The starting design is a 123-residue nanobody (VHH) that sits against a DUF2255 family protein from Actinomycetes, meeting it mainly through CDR2 and CDR3. All structures and mutational effects described here come from computation, not from experiment.

Target sequence: MTPEELTLVCAAEELEIAARRWTPIWVVCVGAHPYVRSWYRRDTGWFAHVLKAGRAAVRVPGLQIDVTVEDIGALPAGLRSDIDAAYRTKYGRYGAGGVGPMVTDAAAATTLRLS

Starting nanobody: EVQLVESGGGLVQPGGSLRLSCAASGFTFSLYSMSWVRQAPGKGLEWIGRILALGSTFYNPSLKSLVTISRDNSKNTLYLQMNSLRAEDTATYYCARYPLIPGEGDENDPEYWGQGTTVTVSS

Modelled complex:
């Protein structure tokens, strides 16, 4: 994805990812990469669909592109910490009950890198 | 108790415009993504669009030029502006609320729906 595309994706409040249909999900950026998570599920729904395909269409306001999906699973501790912090910064307005489930060990195990 | 109450439907002539409202209560409206969905008689549900808590919008591409979704968080109200109405826009229009955090479960569908308001486009 181009620097301009990355800027739009990283600035977006939410991403929609094409599984059986357009599914809204949270998105955060660390370095030059967007990251997404399901809550804790790997075997059903949008997560399983896009992981099986290895790619997906994504959209944000003003942009629709195809991306490669990489399951990065258990992350190096530094990257995991940066991704968790990005979720807390971007979505902390929902309180600990909102963002907390997304930064658990189970949620982190569902981390996908988009490129 | 979550309540969503649509209003503003009625009879309108082809080519006309109409603004629908959805009054929300029983939850912190400003935190939730909302959508408009319609159902023409004898047809399935057709998603119109979604508006996020901070005002970003996603639209059904086939309707994008005809509709505008907006919200007024100070009034707990969601709006649908429709222009250049045609007979095929005759439908019951629903507002709906998404889960607070998207992407939970299989598919992230709206979890609460209003009763609907009927729009009839006829000469």
């Amino acid at each position: 994805m181009t620097p301009e595309e990355l800027t739009l994706v990283c600035a977006a409040e939410e991403l929609e990812i094409a599984a059986r249909r357009w599914t809204p999900i949270w998105v955060v950026c660390v370095g030059a990469h967007p990251y997404v998570r399901s809550w804790y599920r790997r075997d059903t729904g949008w997560f399983a669909h896009v992981l099986k395909a290895g790619r997906a269409a994504v959209r944000v306001p003003g942009l629709q592109i195809d991306v490669t999906v990489e399951d990065i699973g258990a992350l190096p501790a530094g990257l995991r910490s940066d991704i968790d912090a990005a979720y807390r910064t971007k979505y902390g307005r929902y309180g600990a009950g909102g963002v907390g489930p997304m930064v658990t060990d189970a949620a982190a195990a569902t981390t996908l890198r988009l490129s | 108790e979550v309540q969503l109450v649509e209003s503003g439907g009625g009879l309108v002539q082809p080519g006309g415009s109409l603004r629908l409202s959805c009054a929300a209560s029983g939850f912190t409206f400003s935190l939730y993504s909302m959508s408009w969905v319609r159902q023409a008689p004898g047809k399935g549900l057709e998603w119109i669009g979604r508006i996020l808590a901070l005002g970003s919008t996603f639209y059904n591409p086939s309707l994008k030029s005809l509709v505008t979704i907006s919200r007024d968080n100070s009034k707990n109200t969601l709006y649908l502006q429709m222009n250049s109405l045609r007979a095929e826009d005759t439908a019951t229009y629903y507002c709906a609320r998404y889960p607070l955090i998207p992407g939970e479960g299989d598919e992230n569908d709206p979890e609460y729906w209003g009763q609907g308001t009927t729009v009839t486009v006829s000469s």

Residues are numbered sequentially along each chain, not by an antibody scheme. CDR2 faces an acidic patch: binder R50 forms salt bridges with target E14 and E16, binder L52 and L54 lie against target E13, and binder F58 covers target E16, R59, V60 and P61. In CDR3, binder I101 and P102 rest on a largely nonpolar surface around target W26, while binder E107 and D109 pair with target R21. CDR1 contributes L31, which touches target Y94. This design is the first lead, and each candidate is made from the current lead and compared with it.

The first candidate carries L31I, F58V and Y98H; it is predicted to bind the target about as before. Binder I31 keeps the contact with target Y94, but V58 only grazes target E16, and H98 gives up the tyrosine's contact with target P24. New packing of binder L100 on target G98 and binder I101 on target P101 may offset the losses. The mutations are not kept.

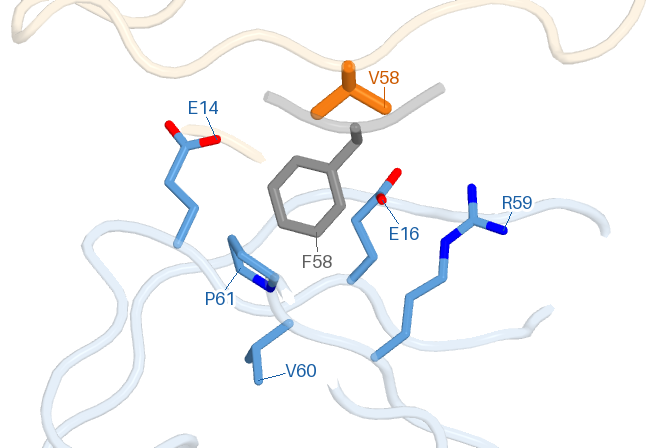
F58V is shown with target E14, E16, R59, V60 and P61, with the old side chain in gray, the new one in orange and target residues in blue. These views use one predicted model apiece and draw its polar contacts as dashes; the text goes by what most predictions agree on, which may be fewer bonds.

Owing to R50K, the modelled complex weakens. Lysine preserves the charge and the salt bridge to target E16, but loses arginine's bridge to target E14 and its packing against target P24. Positive charge alone therefore seems insufficient at this CDR2 position, and the starting design remains the lead.

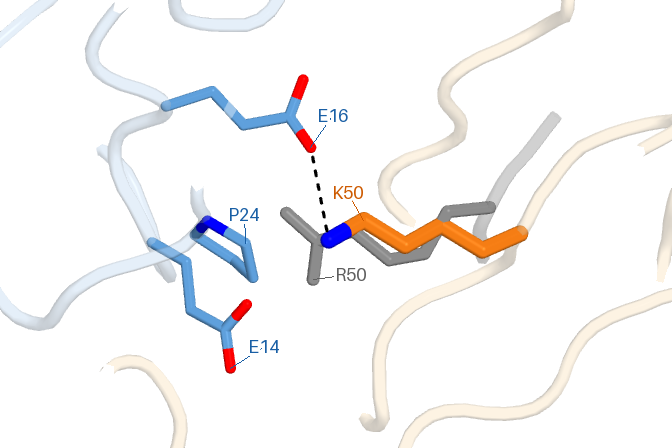
R50K is shown with target E14, E16 and P24.

Against the target, the form with R50Y, A53D and E104I is predicted to perform far worse than the current lead. No reliable binding geometry emerges, so its contacts cannot be read. Binder A53 lies near target E13, where an aspartate could be repelled, but the candidate also replaces the salt-bridging R50 and the binder residue that touches target W39. No single mutation can be blamed.

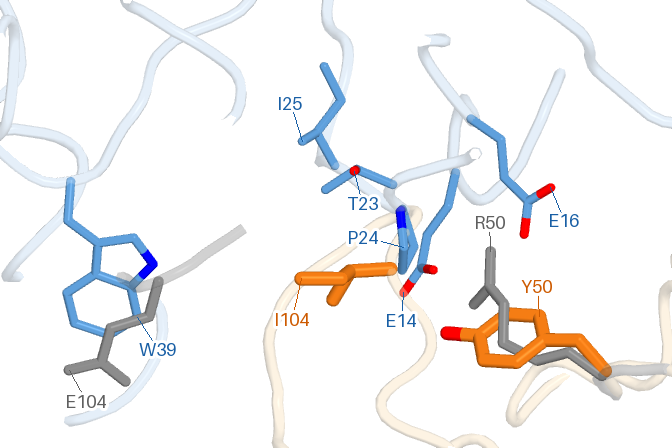
R50Y and E104I are laid onto the earlier design's pose, beside target E14, E16, P24 and W39.

Incorporating F58W and E104Y is expected to boost affinity. Binder W58 covers the same target residues as the phenylalanine, E16, R59, V60 and P61, with a larger ring. In CDR3, Y104 retains the contact with target W39 and extends it to Y40. Added aromatic surface plausibly suits both sites, although the contributions are not separated. This candidate becomes the current lead.

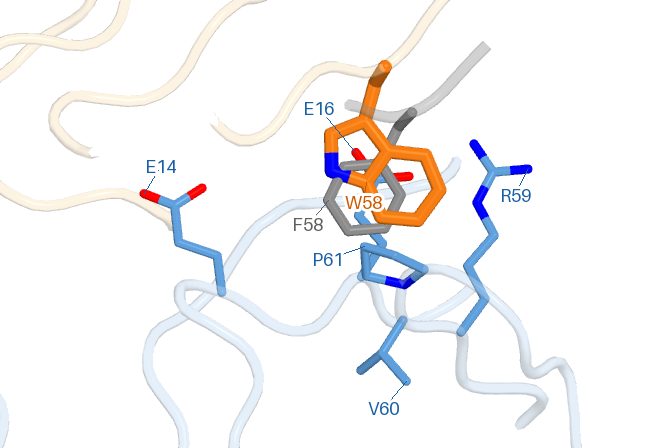
F58W is shown with target E14, E16, R59, V60 and P61.

The next candidate carries L52A, T57V and P99Y; the nanobody is now predicted to bind the target more readily. In CDR2, the smaller A52 still touches target E13 and E14, and position 57 makes no lasting contact before or after. In CDR3, Y99 reaches target W39, which the proline does not. Binder G105 and E107 also gain backbone hydrogen bonds to target Y40 and R21, respectively, suggesting that the loop settles more closely. All three mutations pass together into the current lead.

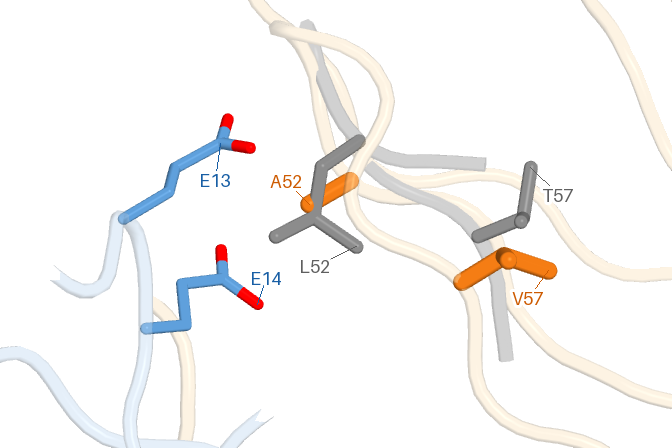
L52A and T57V are shown with target E13 and E14.

With W58R, the modelled complex stays about as stable as before. Arginine still lies along target E16 and R59 and adds a salt bridge to E16, but it brings its charge close to that of R59, and binder R50 loses its own bridge to E16. These effects may roughly cancel, and tryptophan is retained.

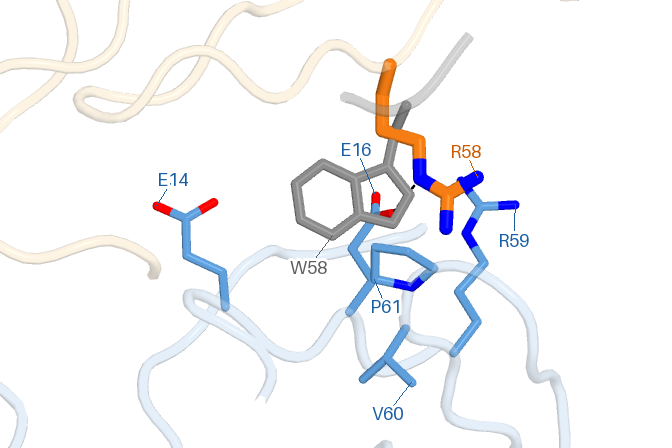
W58R is shown with target E14, E16, R59, V60 and P61.

Against the target, the form with A52S, Y104N and N108Y is computed to perform worse than the current lead. Binder S52 trades packing for a hydrogen bond to target E13, and Y108 touches target P24 as the asparagine does. Binder N104 keeps target W39 but no longer reaches Y40, which also loses its hydrogen bond from the backbone of binder G105. A looser hold on target Y40 is one plausible cause.

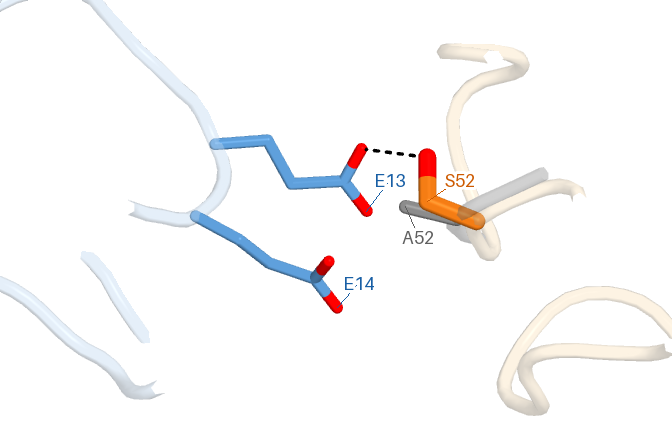
A52S is shown with target E13 and E14.

Incorporating E107K is predicted to reduce affinity. The CDR3 glutamate forms salt bridges with target R20 and R21 and a backbone hydrogen bond to R21, whereas lysine finds no stable partner, presumably because the arginines repel it. The contacts of binder G105 with target Y40 and binder N108 with target P24 also disappear. Glutamate stays.

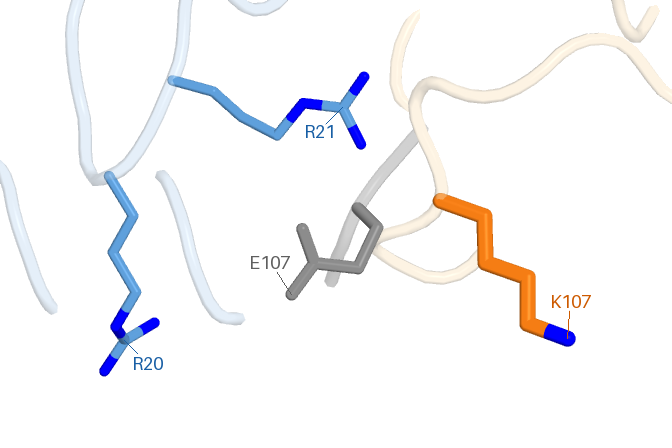
E107K is shown with target R20 and R21.

Bearing I101P in CDR3, the nanobody is expected to bind far less readily. The isoleucine nestles among target W26, W39, G98 and P101. Proline keeps most of these neighbours, exchanges target G98 for M102 and adds a backbone hydrogen bond to W39. Elsewhere, some contacts form while others break, including binder P102 with target E14 and binder G105 with target Y40. The contacts alone do not explain so large a drop; proline's restricted backbone may distort the loop.

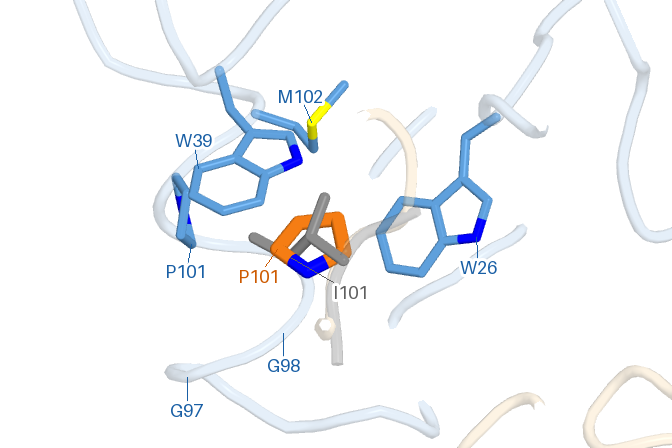
Binder I101P is shown with target W26, W39, G98, P101 and M102.

Owing to S56R, I101L and D106S together, the modelled complex weakens sharply. Binder R56 gains a salt bridge to target E16 but gives up serine's hydrogen bonds to target E13, and the backbones of binder A53 and L54 also let go of E13. Binder S106 loses aspartate's salt bridge to target R41 and its hydrogen bonds to target T44 and G45. Binder L101 has the same neighbours as isoleucine, so the polar losses are the most visible explanation, though a cost from leucine is not excluded.

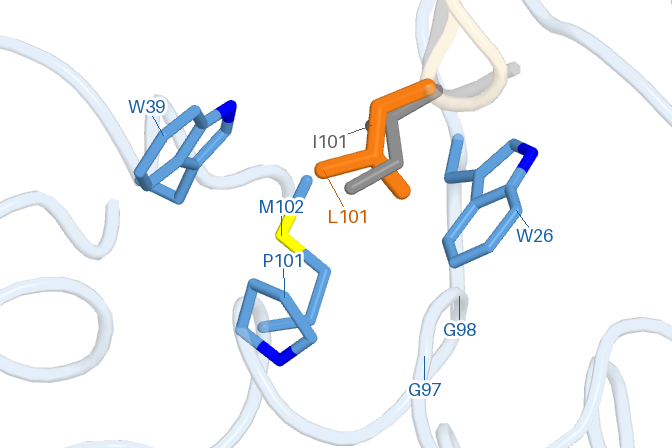
Binder I101L is shown with target W26, W39, G98, P101 and M102.

Against the target, the form with L31Y, I101L and G105V is predicted to perform far worse than the current lead. Binder Y31 stays on target Y94 and hydrogen-bonds to the backbone of target R93, while L101 again keeps its partners. Binder V105 loses the glycine's backbone hydrogen bond to target Y40, perhaps because a branched residue cannot adopt the same conformation. Leucine at binder position 101 is shared with the previous candidate and may also fit less well than its contacts suggest.

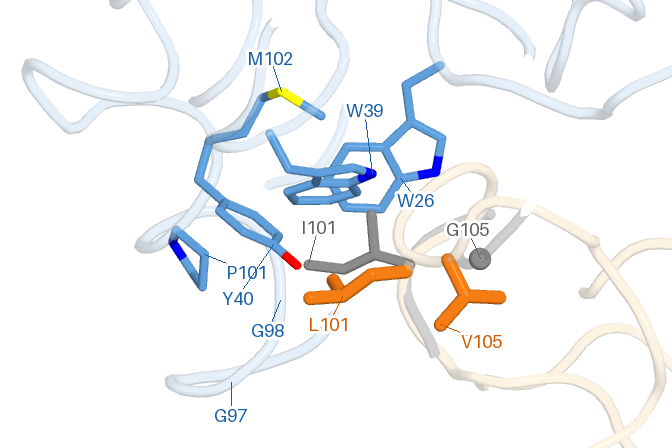
Binder I101L and G105V are shown with target W26, W39, Y40, G98 and P101.

Incorporating W58A is expected to reduce affinity greatly. The tryptophan spans target E16, R59 and P61, whereas alanine scarcely reaches E16, and binder R50 loses its salt bridge to that glutamate. Since arginine is tolerated here, side-chain bulk appears to matter more than aromaticity. The earlier valine candidate suggests that moderate size can suffice, although it has other mutations and a different background.

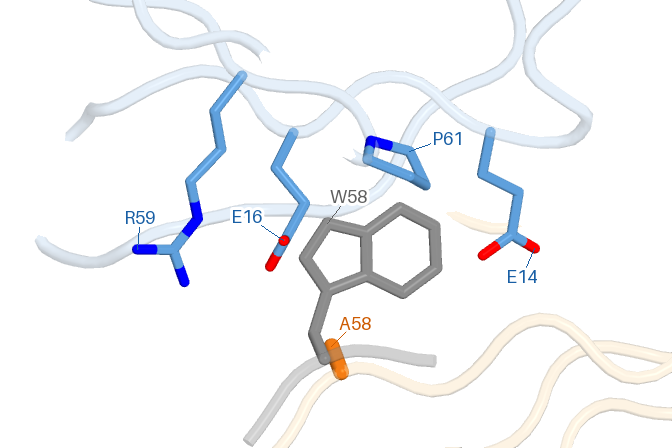
W58A is shown with target E14, E16, R59 and P61.

Another candidate carries A53T, Y99N and G105L; it is predicted to bind the target far less readily. Binder T53 adds hydrogen bonds to target E13, R93 and Y94. However, binder N99 loses the tyrosine's packing on target W39, and L105 loses the backbone hydrogen bond to target Y40. The added polar contacts apparently cannot compensate for releasing these aromatic residues, and the current lead is unchanged.

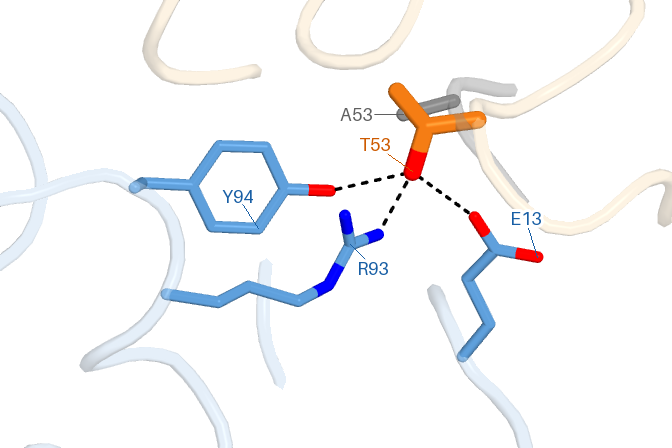
A53T is shown with target E13, R93 and Y94.

Owing to P102W and N108F, the modelled complex weakens severely, and the nanobody can no longer be placed with confidence. In the current lead, binder P102 fits against target E14, P24, I25 and W26, and binder N108 also touches P24. Large rings may overcrowd this site, and removing proline may loosen CDR3, but neither idea can be checked without a dependable structure.

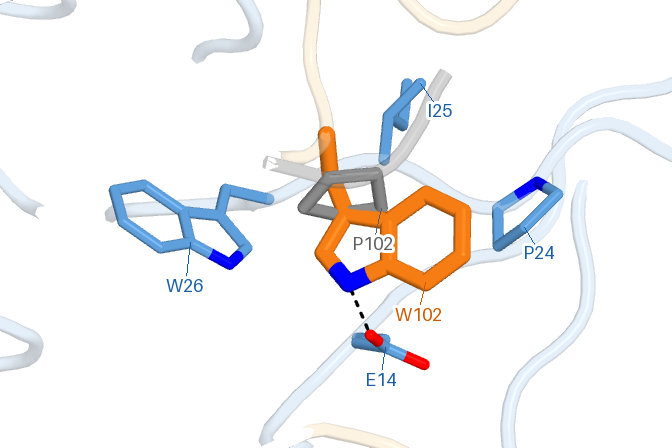
P102W is shown with target E14, P24, I25 and W26.

Against the target, the G103A form is computed to perform worse than the current lead. The glycine makes a main-chain hydrogen bond with the backbone of target P24, which lies in a strand. Alanine only skims target T23, P24, I25 and W46, and the nearby binder residues I101, P102 and G105 lose contact with target W26, E14 and Y40, respectively. Even a methyl group seems enough to lift the loop.

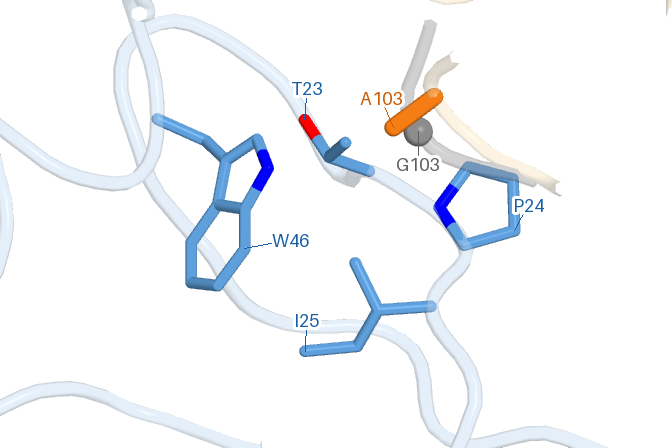
G103A is shown with target T23, P24, I25 and W46.

Incorporating W58F, Y104S and D109Y is predicted to reduce affinity. Binder F58 covers much the same patch as tryptophan, but S104 no longer reaches target Y40, and Y109 forfeits the salt bridge to target R21. Binder E107 also loses its bridge to target R20. Reduced aromatic packing and weaker charge pairing may both contribute, and the mutations are discarded.

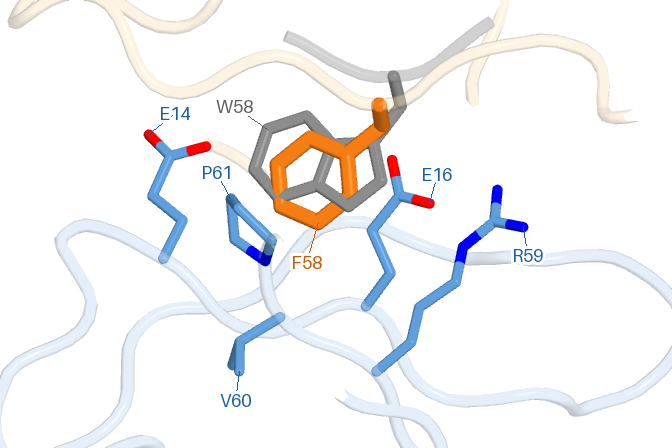
W58F is shown with target E14, E16, R59, V60 and P61.

Bearing R50Y alone, the nanobody is now predicted to bind the target more readily. Tyrosine gives up the salt bridges to target E14 and E16, but it hydrogen-bonds to E14 and lies against both E14 and P24. Taken with the lysine result, this suggests that reaching target E14 and P24 matters more than carrying a charge. The poor showing of the earlier candidate containing R50Y thus probably reflects A53D, E104I or the different background. This mutation is kept.

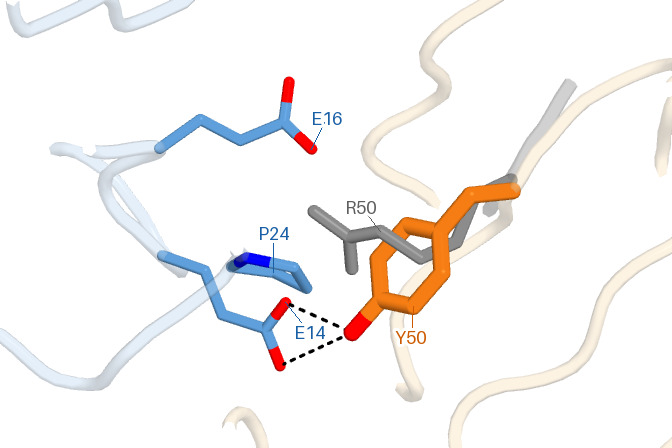
R50Y is shown with target E14, E16 and P24.

That candidate is the best design overall, differing from the start by R50Y, L52A, T57V, F58W, P99Y and E104Y. Its interface is modelled with confidence, and its predicted binding is far better than that of the starting design.

Final nanobody: EVQLVESGGGLVQPGGSLRLSCAASGFTFSLYSMSWVRQAPGKGLEWIGYIAALGSVWYNPSLKSLVTISRDNSKNTLYLQMNSLRAEDTATYYCARYYLIPGYGDENDPEYWGQGTTVTVSS

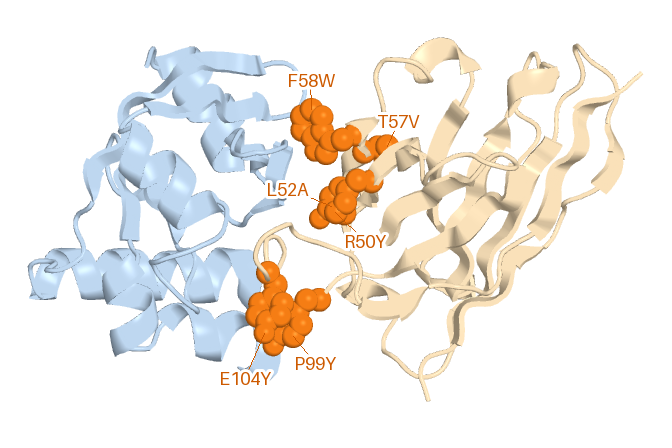
The whole final complex is shown with the target in pale blue, the binder in pale orange and the side chains that differ from the start as orange spheres.

For this target, the predictions favor a CDR2 that meets the acidic patch with packing and hydrogen bonds. Binder position 50 does best with a tyrosine that reaches target E14 and P24, and position 58 is well served by a large side chain, tryptophan or arginine, lying across target E16 and R59. Alanine suffices at binder position 52, while S56 and the backbones of A53 and L54 hold target E13.

In CDR3, the predictions favor tyrosines at 99 and 104 against the target's W39 and Y40 patch, isoleucine at 101 and proline at 102 on the surface around target W26, and glycines at 103 and 105 where the backbone itself bonds to the target. Acidic residues at binder positions 106, 107 and 109 complement target R41, R20 and R21. Single mutations argue directly against lysine at binder position 50 or 107, alanine at 58 or 103, and proline at 101. Combined mutations argue more tentatively against bulk at 102 or 105 and small polar residues at 99 or 104. Extra hydrogen bonds bring no predicted gain in candidates that also disturb the close fit of CDR3.